Scientist: The target is a Staphylococcus DUF1433 domain-containing protein: MKHDEKQKESIIIYMKYNVKDYKEIKFEEHKENSLDGFVITGFINNDKTNTFSAHMWSEDDYQFEYLSTYSGYIAKNMPENPKSVSEIKKEQSNKEDKKKDD

The starting antibody Fv is: VH: QVQLVQSGAEVRKPGASVTVSCKTSGYTYGNNEVVWVRQAPGQGLEWMGVIHLHKPTKYFAQKFKGRVTLTRDTSTSTVFMELSSLRSDDTAIYYCARFGVVDNEEISAVKIIFWGQGTLVTVSS VL: DIVMTQSPLSLPVTPGEAASISCRSSQSVLLNDVLNLLDWYLQKPGQSPQLLIYLASNRLTGVPHRFSGSGSGTEFTLKISRVEAEDVGVYYCMQSLFTYTFGQGTKVEIK

A model of the two together, with the target as the first chain:
């Protein structure tokens, strides 16, 4: 669905920015939450044990912002305070504005 | 080390509101969410909701939507849980908790391992 | 929502005997056919919960080997091979595949 493709792009942005040695991603399942939101699952770097579950909550208008469920491998390859998708996009927009001013 | 220190016990009448604070310190690898869990006397653990320490993200168990408000003060690393329209069956110990990385010889994971001391909230007339 | 059901809810044991606690989920908690997002917590009297077993079968460092977890998908078991006095308390399974849901708890007591 079109909603999944936008969120998959956000998950990729998040992984590229936050996860050391990120190389590639494969998405596996879309699961509906009977209570709230949905989940997209997958794994990185061609290793199913490097698994994640990305949550899209109604409180975030169903937009992916950060991982809360993932393997210890992913945890050990992220900084202590990873940036959210919104923070990453804001940082990238600020860099573009500085280039225009220079 | 990660620590979570909660505010003291509270007594309230039905219909009132209560706020429990949870001050956290220390760095942990992994998720920077604060989890709220309660336990009524003689009952099991019940998840209430989550608030992120640094991001606007919050989410709640359906049972508590509309009655629980989670806020934070990033300058003091303190989160607040407010429960409104209190009833006698809201009498419980309220816990805040945080994630950390756990390991053994085979696998590591991100799990809830840091717990506050608990805050008793008593709702009685 | 994912409902977690434990049995028994009360488990009096004689010291030195084995104990077995069952946990069943209303839906599979197996992530990507690899990880069971099922953890076991122990709450000793007067204390906050503490993690004991994670991802169905993995002992947290420092947890005695008399504790073992097993199962997959929807059915899980925690065993204590020889119960000691320090093992008394309430044992909870918890799923984290989709939000967080605790089982009702199993109170283990020395009889």
């Amino acid at each position: 669905m079109k909603h999944d493709e936008k969120q998959k792009e956000s998950i990729i942005i998040y992984m590229k920015y936050n996860v050391k040695d990120y190389k590639e991603i494969k998405f596996e399942e879309h699961k509906e939450n009977s209570l709230d939101g949905f989940v997209i699952t997958g794994f990185i770097n061609n290793d199913k044990t490097n698994t994640f579950s990305a949550h899209m909550w109604s409180e975030d208008d169903y937009q992916f912002e950060y991982l809360s469920t993932y393997s210890g491998y992913i945890a050990k390859n992220m900084p202590e305070n990873p940036k959210s998708v919104s923070e990453i996009k804001k940082e990238q927009s600020n860099k573009e504005d500085k280039k225009k001013d220079d | 080390q990660v620590q979570l220190v909660q505010s003291g016990a509270e007594v309230r009448k039905p219909g009132a509101s209560v706020t429990v604070s949870c001050k956290t310190s220390g760095y942990t690898y992994g998720n920077n969410e604060v989890v709220w869990v309660r336990q009524a006397p003689g009952q099991g653990l019940e998840w209430m909701g989550v608030i992120h320490l640094h991001k606007p993200t919050k989410y709640f168990a359906q049972k508590f939507k509309g009655r629980v408000t989670l806020t934070r003060d990033t300058s003091t690393s303190t989160v607040f849980m407010e429960l409104s329209s209190l009833r006698s069956d809201d009498t419980a110990i309220y816990y805040c908790a945080r994630f950390g990385v756990v390991d053994n010889e085979e696998i590591s994971a991100v799990k809830i391992i840091f717990w506050g001391q608990g805050t008793l909230v008593t709702v009685s007339s | 929502d994912i409902v977690m059901t434990q049995s028994p809810l009360s488990l009096p044991v004689t010291p030195g005997e084995a104990a077995s606690i069952s946990c069943r989920s209303s839906q599979s908690v197996l992530l990507n056919d690899v990880l069971n997002l099922l953890d076991w917590y122990l709450q000793k009297p007067g204390q906050s919960p503490q993690l004991l077993i994670y991802l169905a079968s993995n002992r947290l460092t420092g947890v005695p080997h008399r504790f073992s977890g097993s199962g997959s998908g929807t059915e899980f078991t925690l065993k204590i091979s020889r119960v000691e006095a320090e093992d008394v308390g309430v044992y909870y399974c918890m799923q984290s595949l989709f939000t967080y849901t605790f089982g009702q708890g199993t109170k283990v007591e020395i009889k």

Where do they meet?

Colleague: The heavy chain covers W57, Y66, Y70 and the stretch from G72 to E87; the light chain lies over strands bearing T41 and T51. H: and L: mark heavy and light residues, numbered sequentially along each chain; target residues have no prefix. Nothing here has been made or tested: structures and binding effects are all predictions.

Scientist: Each round is compared with the reference, the best design so far. Does N to G at position L:32 damage binding?

Colleague: It doesn't; predicted binding is stable, and the start remains the reference. Glycine gives up this CDR-L1 residue's hydrogen bonds to T41, T51 and the G42 backbone, so they seem to contribute little.

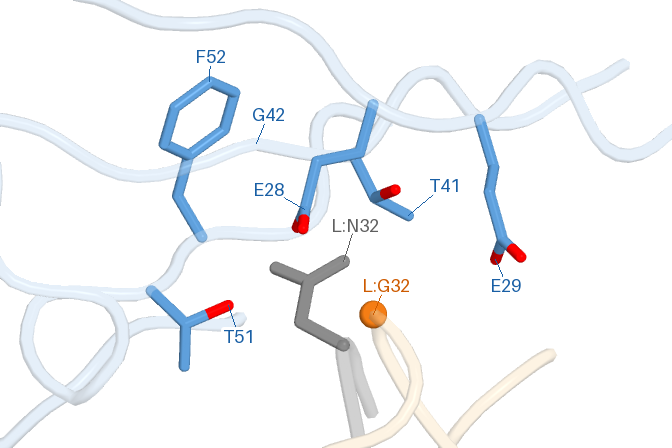
N to G at position L:32 near T41, G42 and T51, with the old side chain gray, the new orange and target residues blue. Throughout, dashed lines are the polar contacts of just the one model drawn; some don't hold up in repeat predictions, and the text doesn't count them.

Scientist: Is binding lower or higher after Y to H at position H:59, D to L at H:103 and V to I at H:110?

Colleague: Neither; the prediction is essentially the same, so none is kept. In CDR-H2, histidine adds a hydrogen bond to W57. In CDR-H3, leucine loses the K76 salt bridge, while isoleucine still rests on Y70. Their effects could cancel.

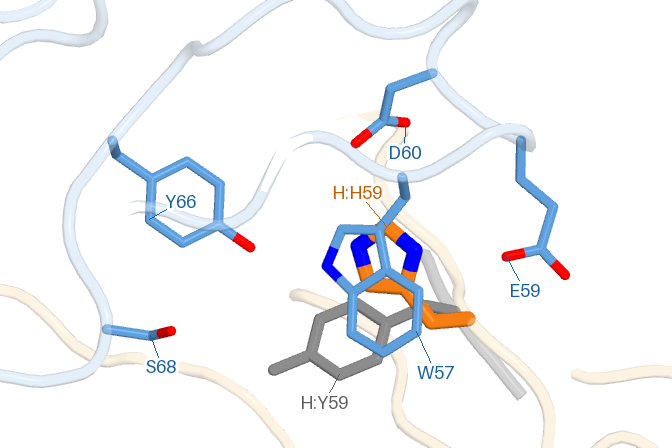
Y to H at position H:59, near W57 and Y66.

Scientist: Might S to T at position H:108 weaken binding?

Colleague: No; expected binding is similar, and the reference stands. Threonine preserves this CDR-H3 position's backbone bond with G72 and adds packing and a K76 hydrogen bond, without evident benefit.

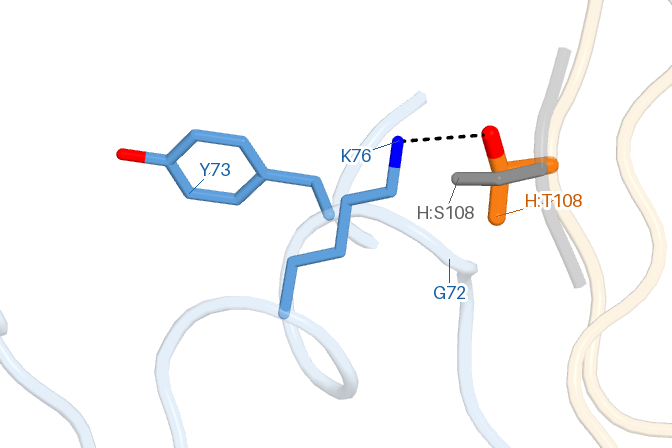
S to T at position H:108, near G72 and K76.

Scientist: Assess whether N to F at position L:32 damages binding.

Colleague: It doesn't; predicted binding improves greatly, making this the reference. The ring replaces hydrogen bonds with packing across E28, T41, G42, F43, K48 and T51. Covering that surface probably offers something asparagine and glycine do not in this background.

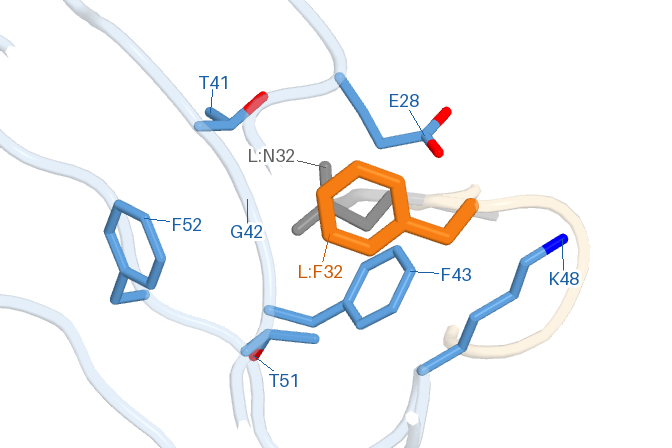
N to F at position L:32, near T41, F43 and K48.

Scientist: Is binding lower or higher after L to G at position L:31?

Colleague: Lower, as modelled, so leucine stays. Glycine cannot pack against T51, and neighboring L:F32 loses K48. The leucine may help seat CDR-L1.

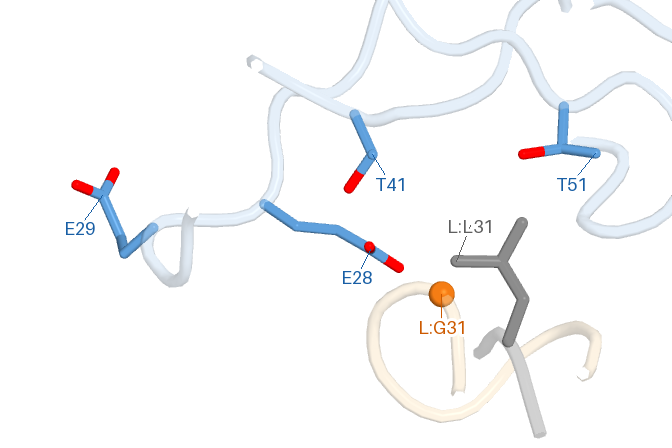
L to G at position L:31, near T41 and T51.

Scientist: Might L to F at position L:35 bind more poorly?

Colleague: Yes, much poorer binding is expected, so it is dropped. The ring keeps T49 and T51 and reaches K48, but L:L31 loses T51 and L:F32 loses K48. Its bulk may displace these CDR-L1 neighbors.

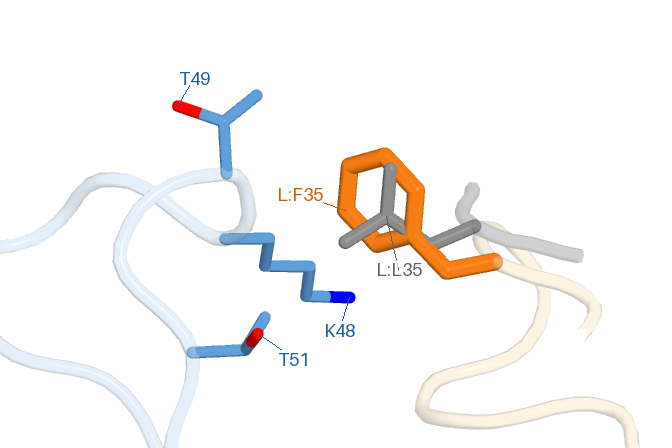
L to F at position L:35, near K48, T49 and T51.

Scientist: Does A to Y at position H:109 damage binding?

Colleague: It doesn't; computed binding improves, and this becomes the reference. Alanine only grazes G72, whereas tyrosine extends from CDR-H3 to lie against Y70 and S71 and hydrogen-bond to T51. It apparently fills unused space.

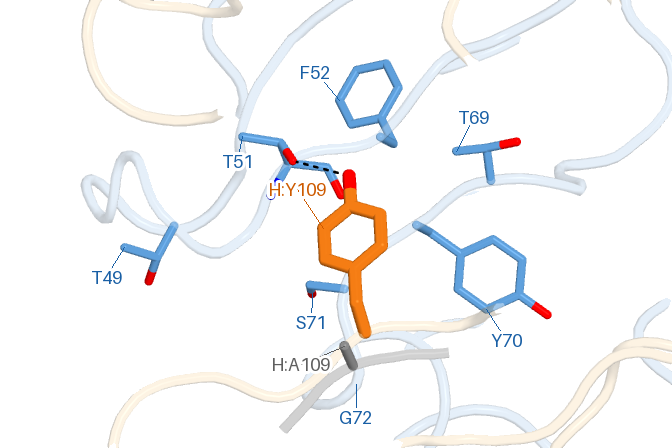
A to Y at position H:109, near T51, Y70 and S71.

Scientist: Is binding lower or higher with L to R at position H:53, F to K at H:99 and L to N at L:97?

Colleague: Neither; the prediction hardly moves, and none is kept. H:53, in CDR-H2, makes no lasting contact either way. The others turn glancing contacts into hydrogen bonds: CDR-H3's lysine to the S68 backbone, CDR-L3's asparagine to E32.

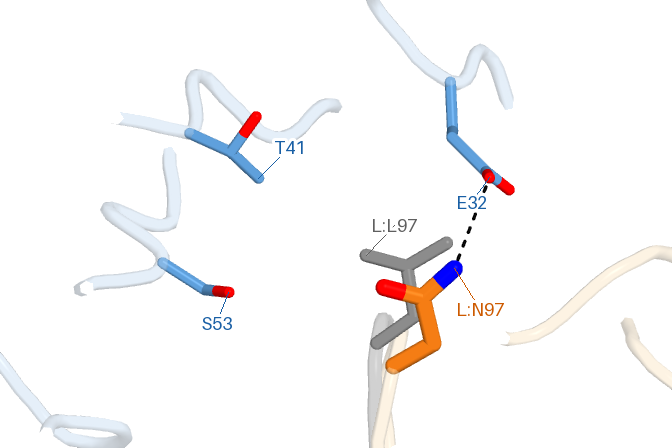
L to N at position L:97, near E32, T41 and S53.

Scientist: Might F to K at position H:99, V to L at H:101 and F to N at L:32 together bind more poorly?

Colleague: No; they should bind better, by prediction, and all enter the reference. Lysine bonds to T69 and the S68 backbone. Leucine, also in CDR-H3, packs against K76, which valine only brushes, though H:D103 loses its salt bridge there. Asparagine trades the ring's broad packing for hydrogen bonds to E29, T41 and G42. No substitution can take the credit alone, and the reversal might even carry a hidden cost.

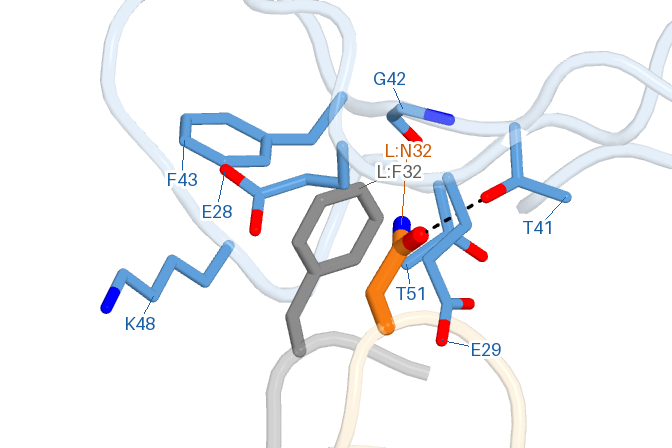
F to N at position L:32, near E29, T41 and G42.

Scientist: Assess whether T to N at position L:99 damages binding.

Colleague: It doesn't; modelled binding is stable, and threonine stays. This CDR-L3 residue exchanges packing on W57 for a hydrogen bond to it, seemingly an even trade.

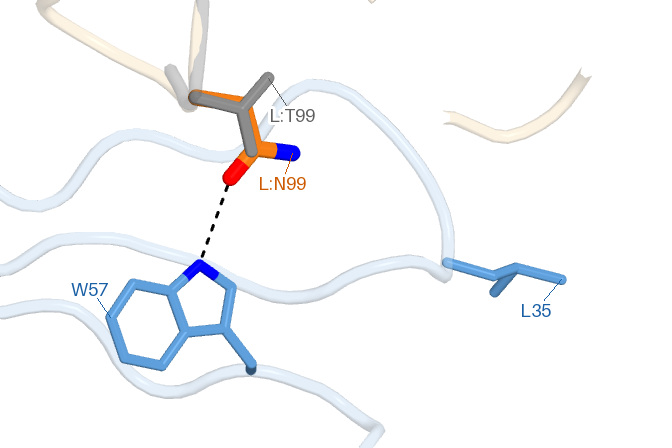
T to N at position L:99, near L35 and W57.

Scientist: Is binding lower or higher after E to Y at position H:33?

Colleague: Lower, in the prediction, so glutamate stays. Tyrosine packs against Y66 and S68 but loses CDR-H1's hydrogen bond to Y66, while H:K55 lets go of P82, K83 and S84. The ring may disturb both anchors.

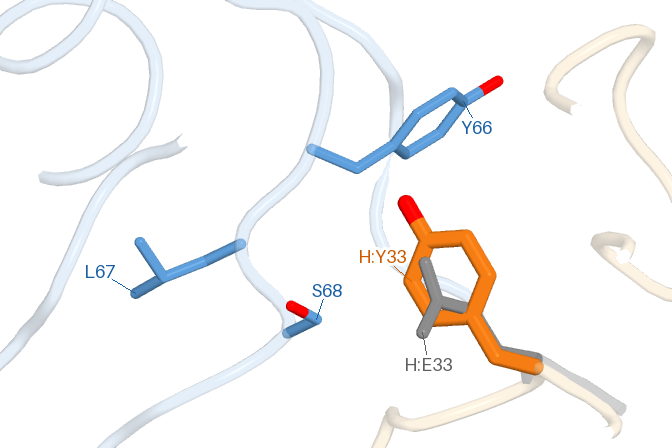
E to Y at position H:33, near Y66 and S68.

Scientist: Might H to E at position H:52, D to N at H:103 and Y to R at H:109 weaken binding?

Colleague: Yes, poorer binding is expected; the reference stands. H:52 still touches Y66, and H:103 remains out of contact. Arginine keeps T51 and Y70 but loses S71, and H:K55 loses its E87 salt bridge. The new CDR-H2 glutamate might divert that lysine, but no single cause is isolated.

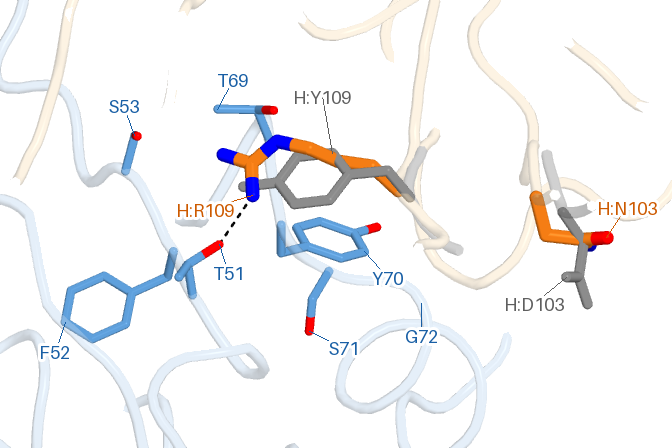
Y to R at position H:109 and D to N at H:103, with T51, Y70 and S71.

Scientist: Does Q to D at position L:27 damage binding?

Colleague: It doesn't; predicted binding holds steady, leaving the reference unchanged. This CDR-L1 glutamine only skims E32 and aspartate makes no lasting contact, so the position looks peripheral.

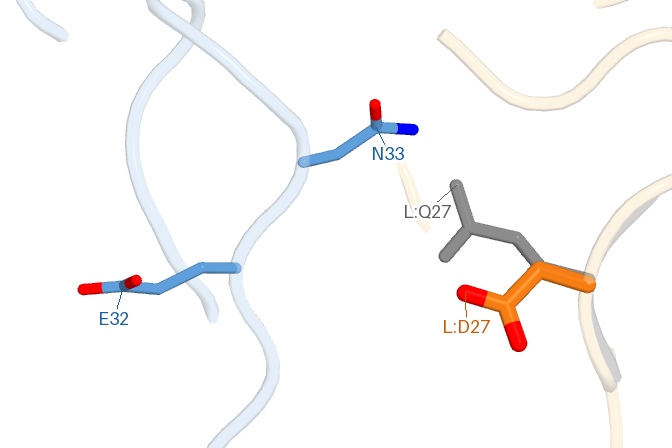
Q to D at position L:27, near E32 and N33.

Scientist: Is binding lower or higher after V to Y at position L:34?

Colleague: Neither; it is computed to be about the same, so valine stays. Valine hardly reaches K48 from CDR-L1, while tyrosine bonds to its backbone and packs against K48 and T51. The contacts don't explain the lack of gain.

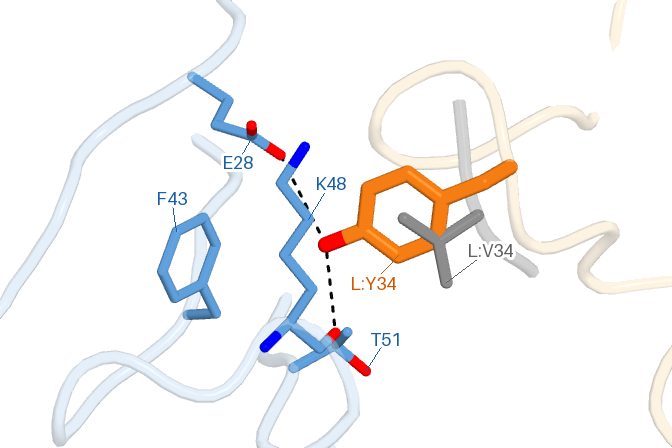
V to Y at position L:34, near K48 and T51.

Scientist: Might L to N at position H:101 bind more poorly?

Colleague: Yes, far poorer binding is expected, so leucine stays. Asparagine loses K76, and H:Y29 loses its hold on Y70, A75 and K76. A nonpolar side chain probably suits the hydrocarbon stem of K76 and supports the adjacent CDR-H1.

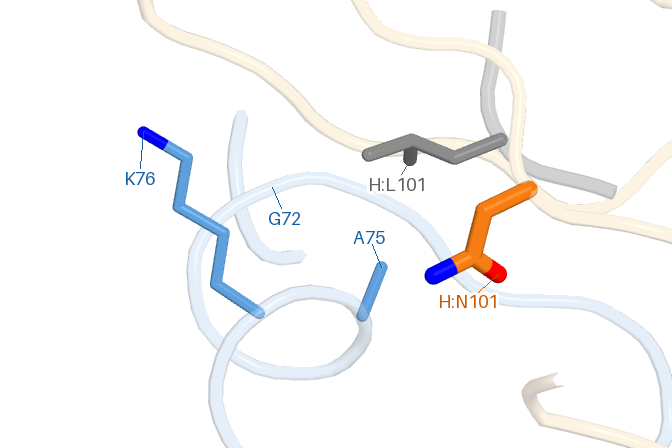
L to N at position H:101, near A75 and K76.

Scientist: Assess whether G to Y at position H:30 damages binding.

Colleague: It does; predicted binding suffers, and glycine stays. It sits lightly against Y70 and the M78 to P82 loop. Tyrosine packs on Y70, but H:N31 and H:N32 lose bonds to the backbones of S68 and E80. CDR-H1 may need glycine's small size or flexibility.

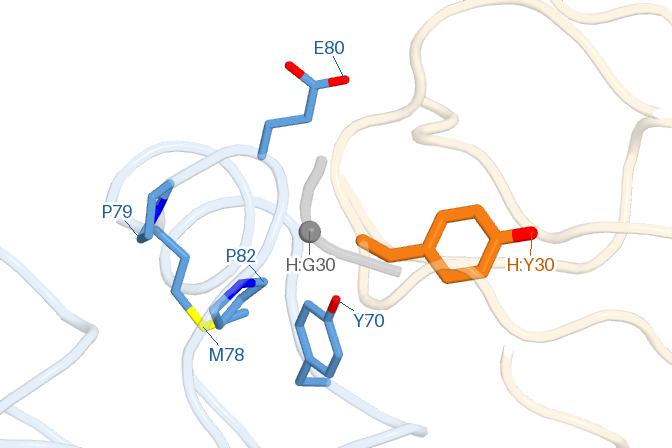
G to Y at position H:30, near Y70, E80 and P82.

Scientist: Is binding lower or higher with N to Y at position H:31, Y to N at H:109 and S to H at L:96?

Colleague: Much lower, as modelled; none is kept. H:31 trades hydrogen bonds to S68 and Y70 for packing on Y70. H:109 gives up its ring packing and T51 bond for a bond to the Y70 backbone. L:96, in CDR-L3, only grazes T69 either way. The heavy-chain losses are plausible causes, but cannot be separated.

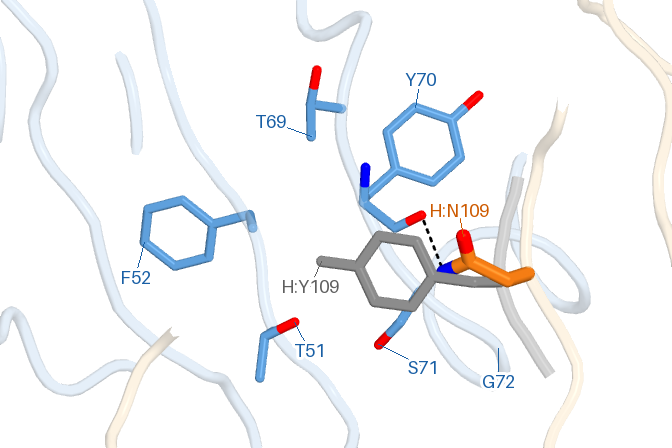
Y to N at position H:109, near T51, Y70 and S71.

Scientist: Might T to A at position L:99 weaken binding?

Colleague: No; expected binding is similar, and the reference stands. Alanine still touches W57, suggesting that threonine's hydroxyl is dispensable.

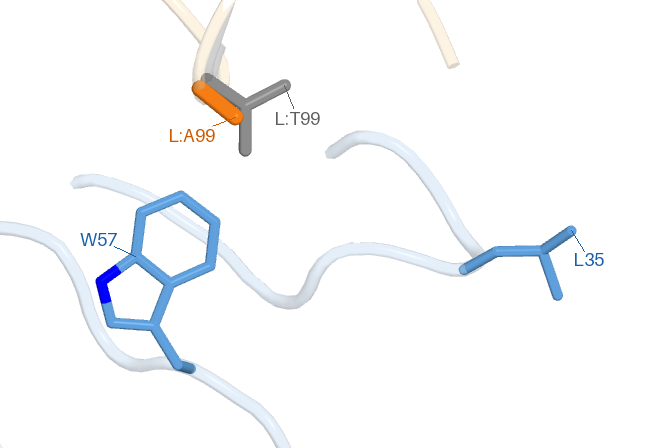
T to A at position L:99, near L35 and W57.

Scientist: Which design is best overall?

Colleague: The one from round nine: VH: QVQLVQSGAEVRKPGASVTVSCKTSGYTYGNNEVVWVRQAPGQGLEWMGVIHLHKPTKYFAQKFKGRVTLTRDTSTSTVFMELSSLRSDDTAIYYCARKGLVDNEEISYVKIIFWGQGTLVTVSS VL: DIVMTQSPLSLPVTPGEAASISCRSSQSVLLNDVLNLLDWYLQKPGQSPQLLIYLASNRLTGVPHRFSGSGSGTEFTLKISRVEAEDVGVYYCMQSLFTYTFGQGTKVEIK

It differs from the start by H:K99, H:L101 and H:Y109. It is predicted to bind far better, with a confidently modelled interface.

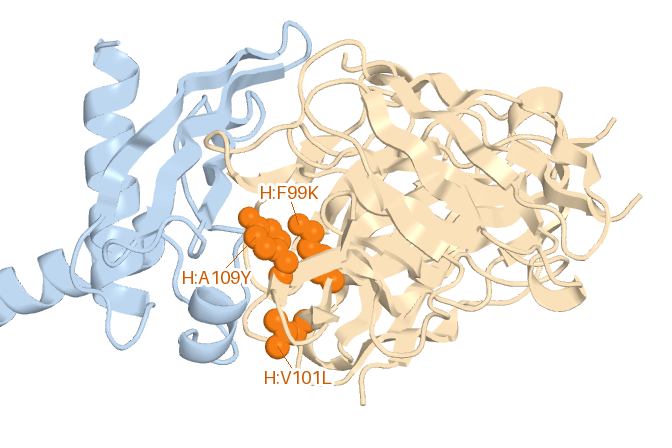
The final complex, with the target pale blue, the binder pale orange and side chains differing from the start as orange spheres.

Scientist: What does this target want from a binder?

Colleague: The predictions favor close contact around Y70 and K76: tyrosine at H:109 spanning T51 and Y70, nonpolar leucine at H:101 against K76, and glycine at H:30. Glutamate at H:33 holds Y66. The best design also uses H:N31 and H:K99 for hydrogen bonds around S68, and H:K55 against E87, though none is varied alone.

On the light chain, they favor leucines at L:31 and L:35 beside T51. Phenylalanine at L:32 helps in the starting background, yet the best design has asparagine. L:27, L:34 and L:99 tolerate the substitutions tried.

They disfavor rings at H:30, H:33 and L:35, glycine at L:31 and polar asparagine at H:101. An added contact counts for little if neighboring residues lose theirs.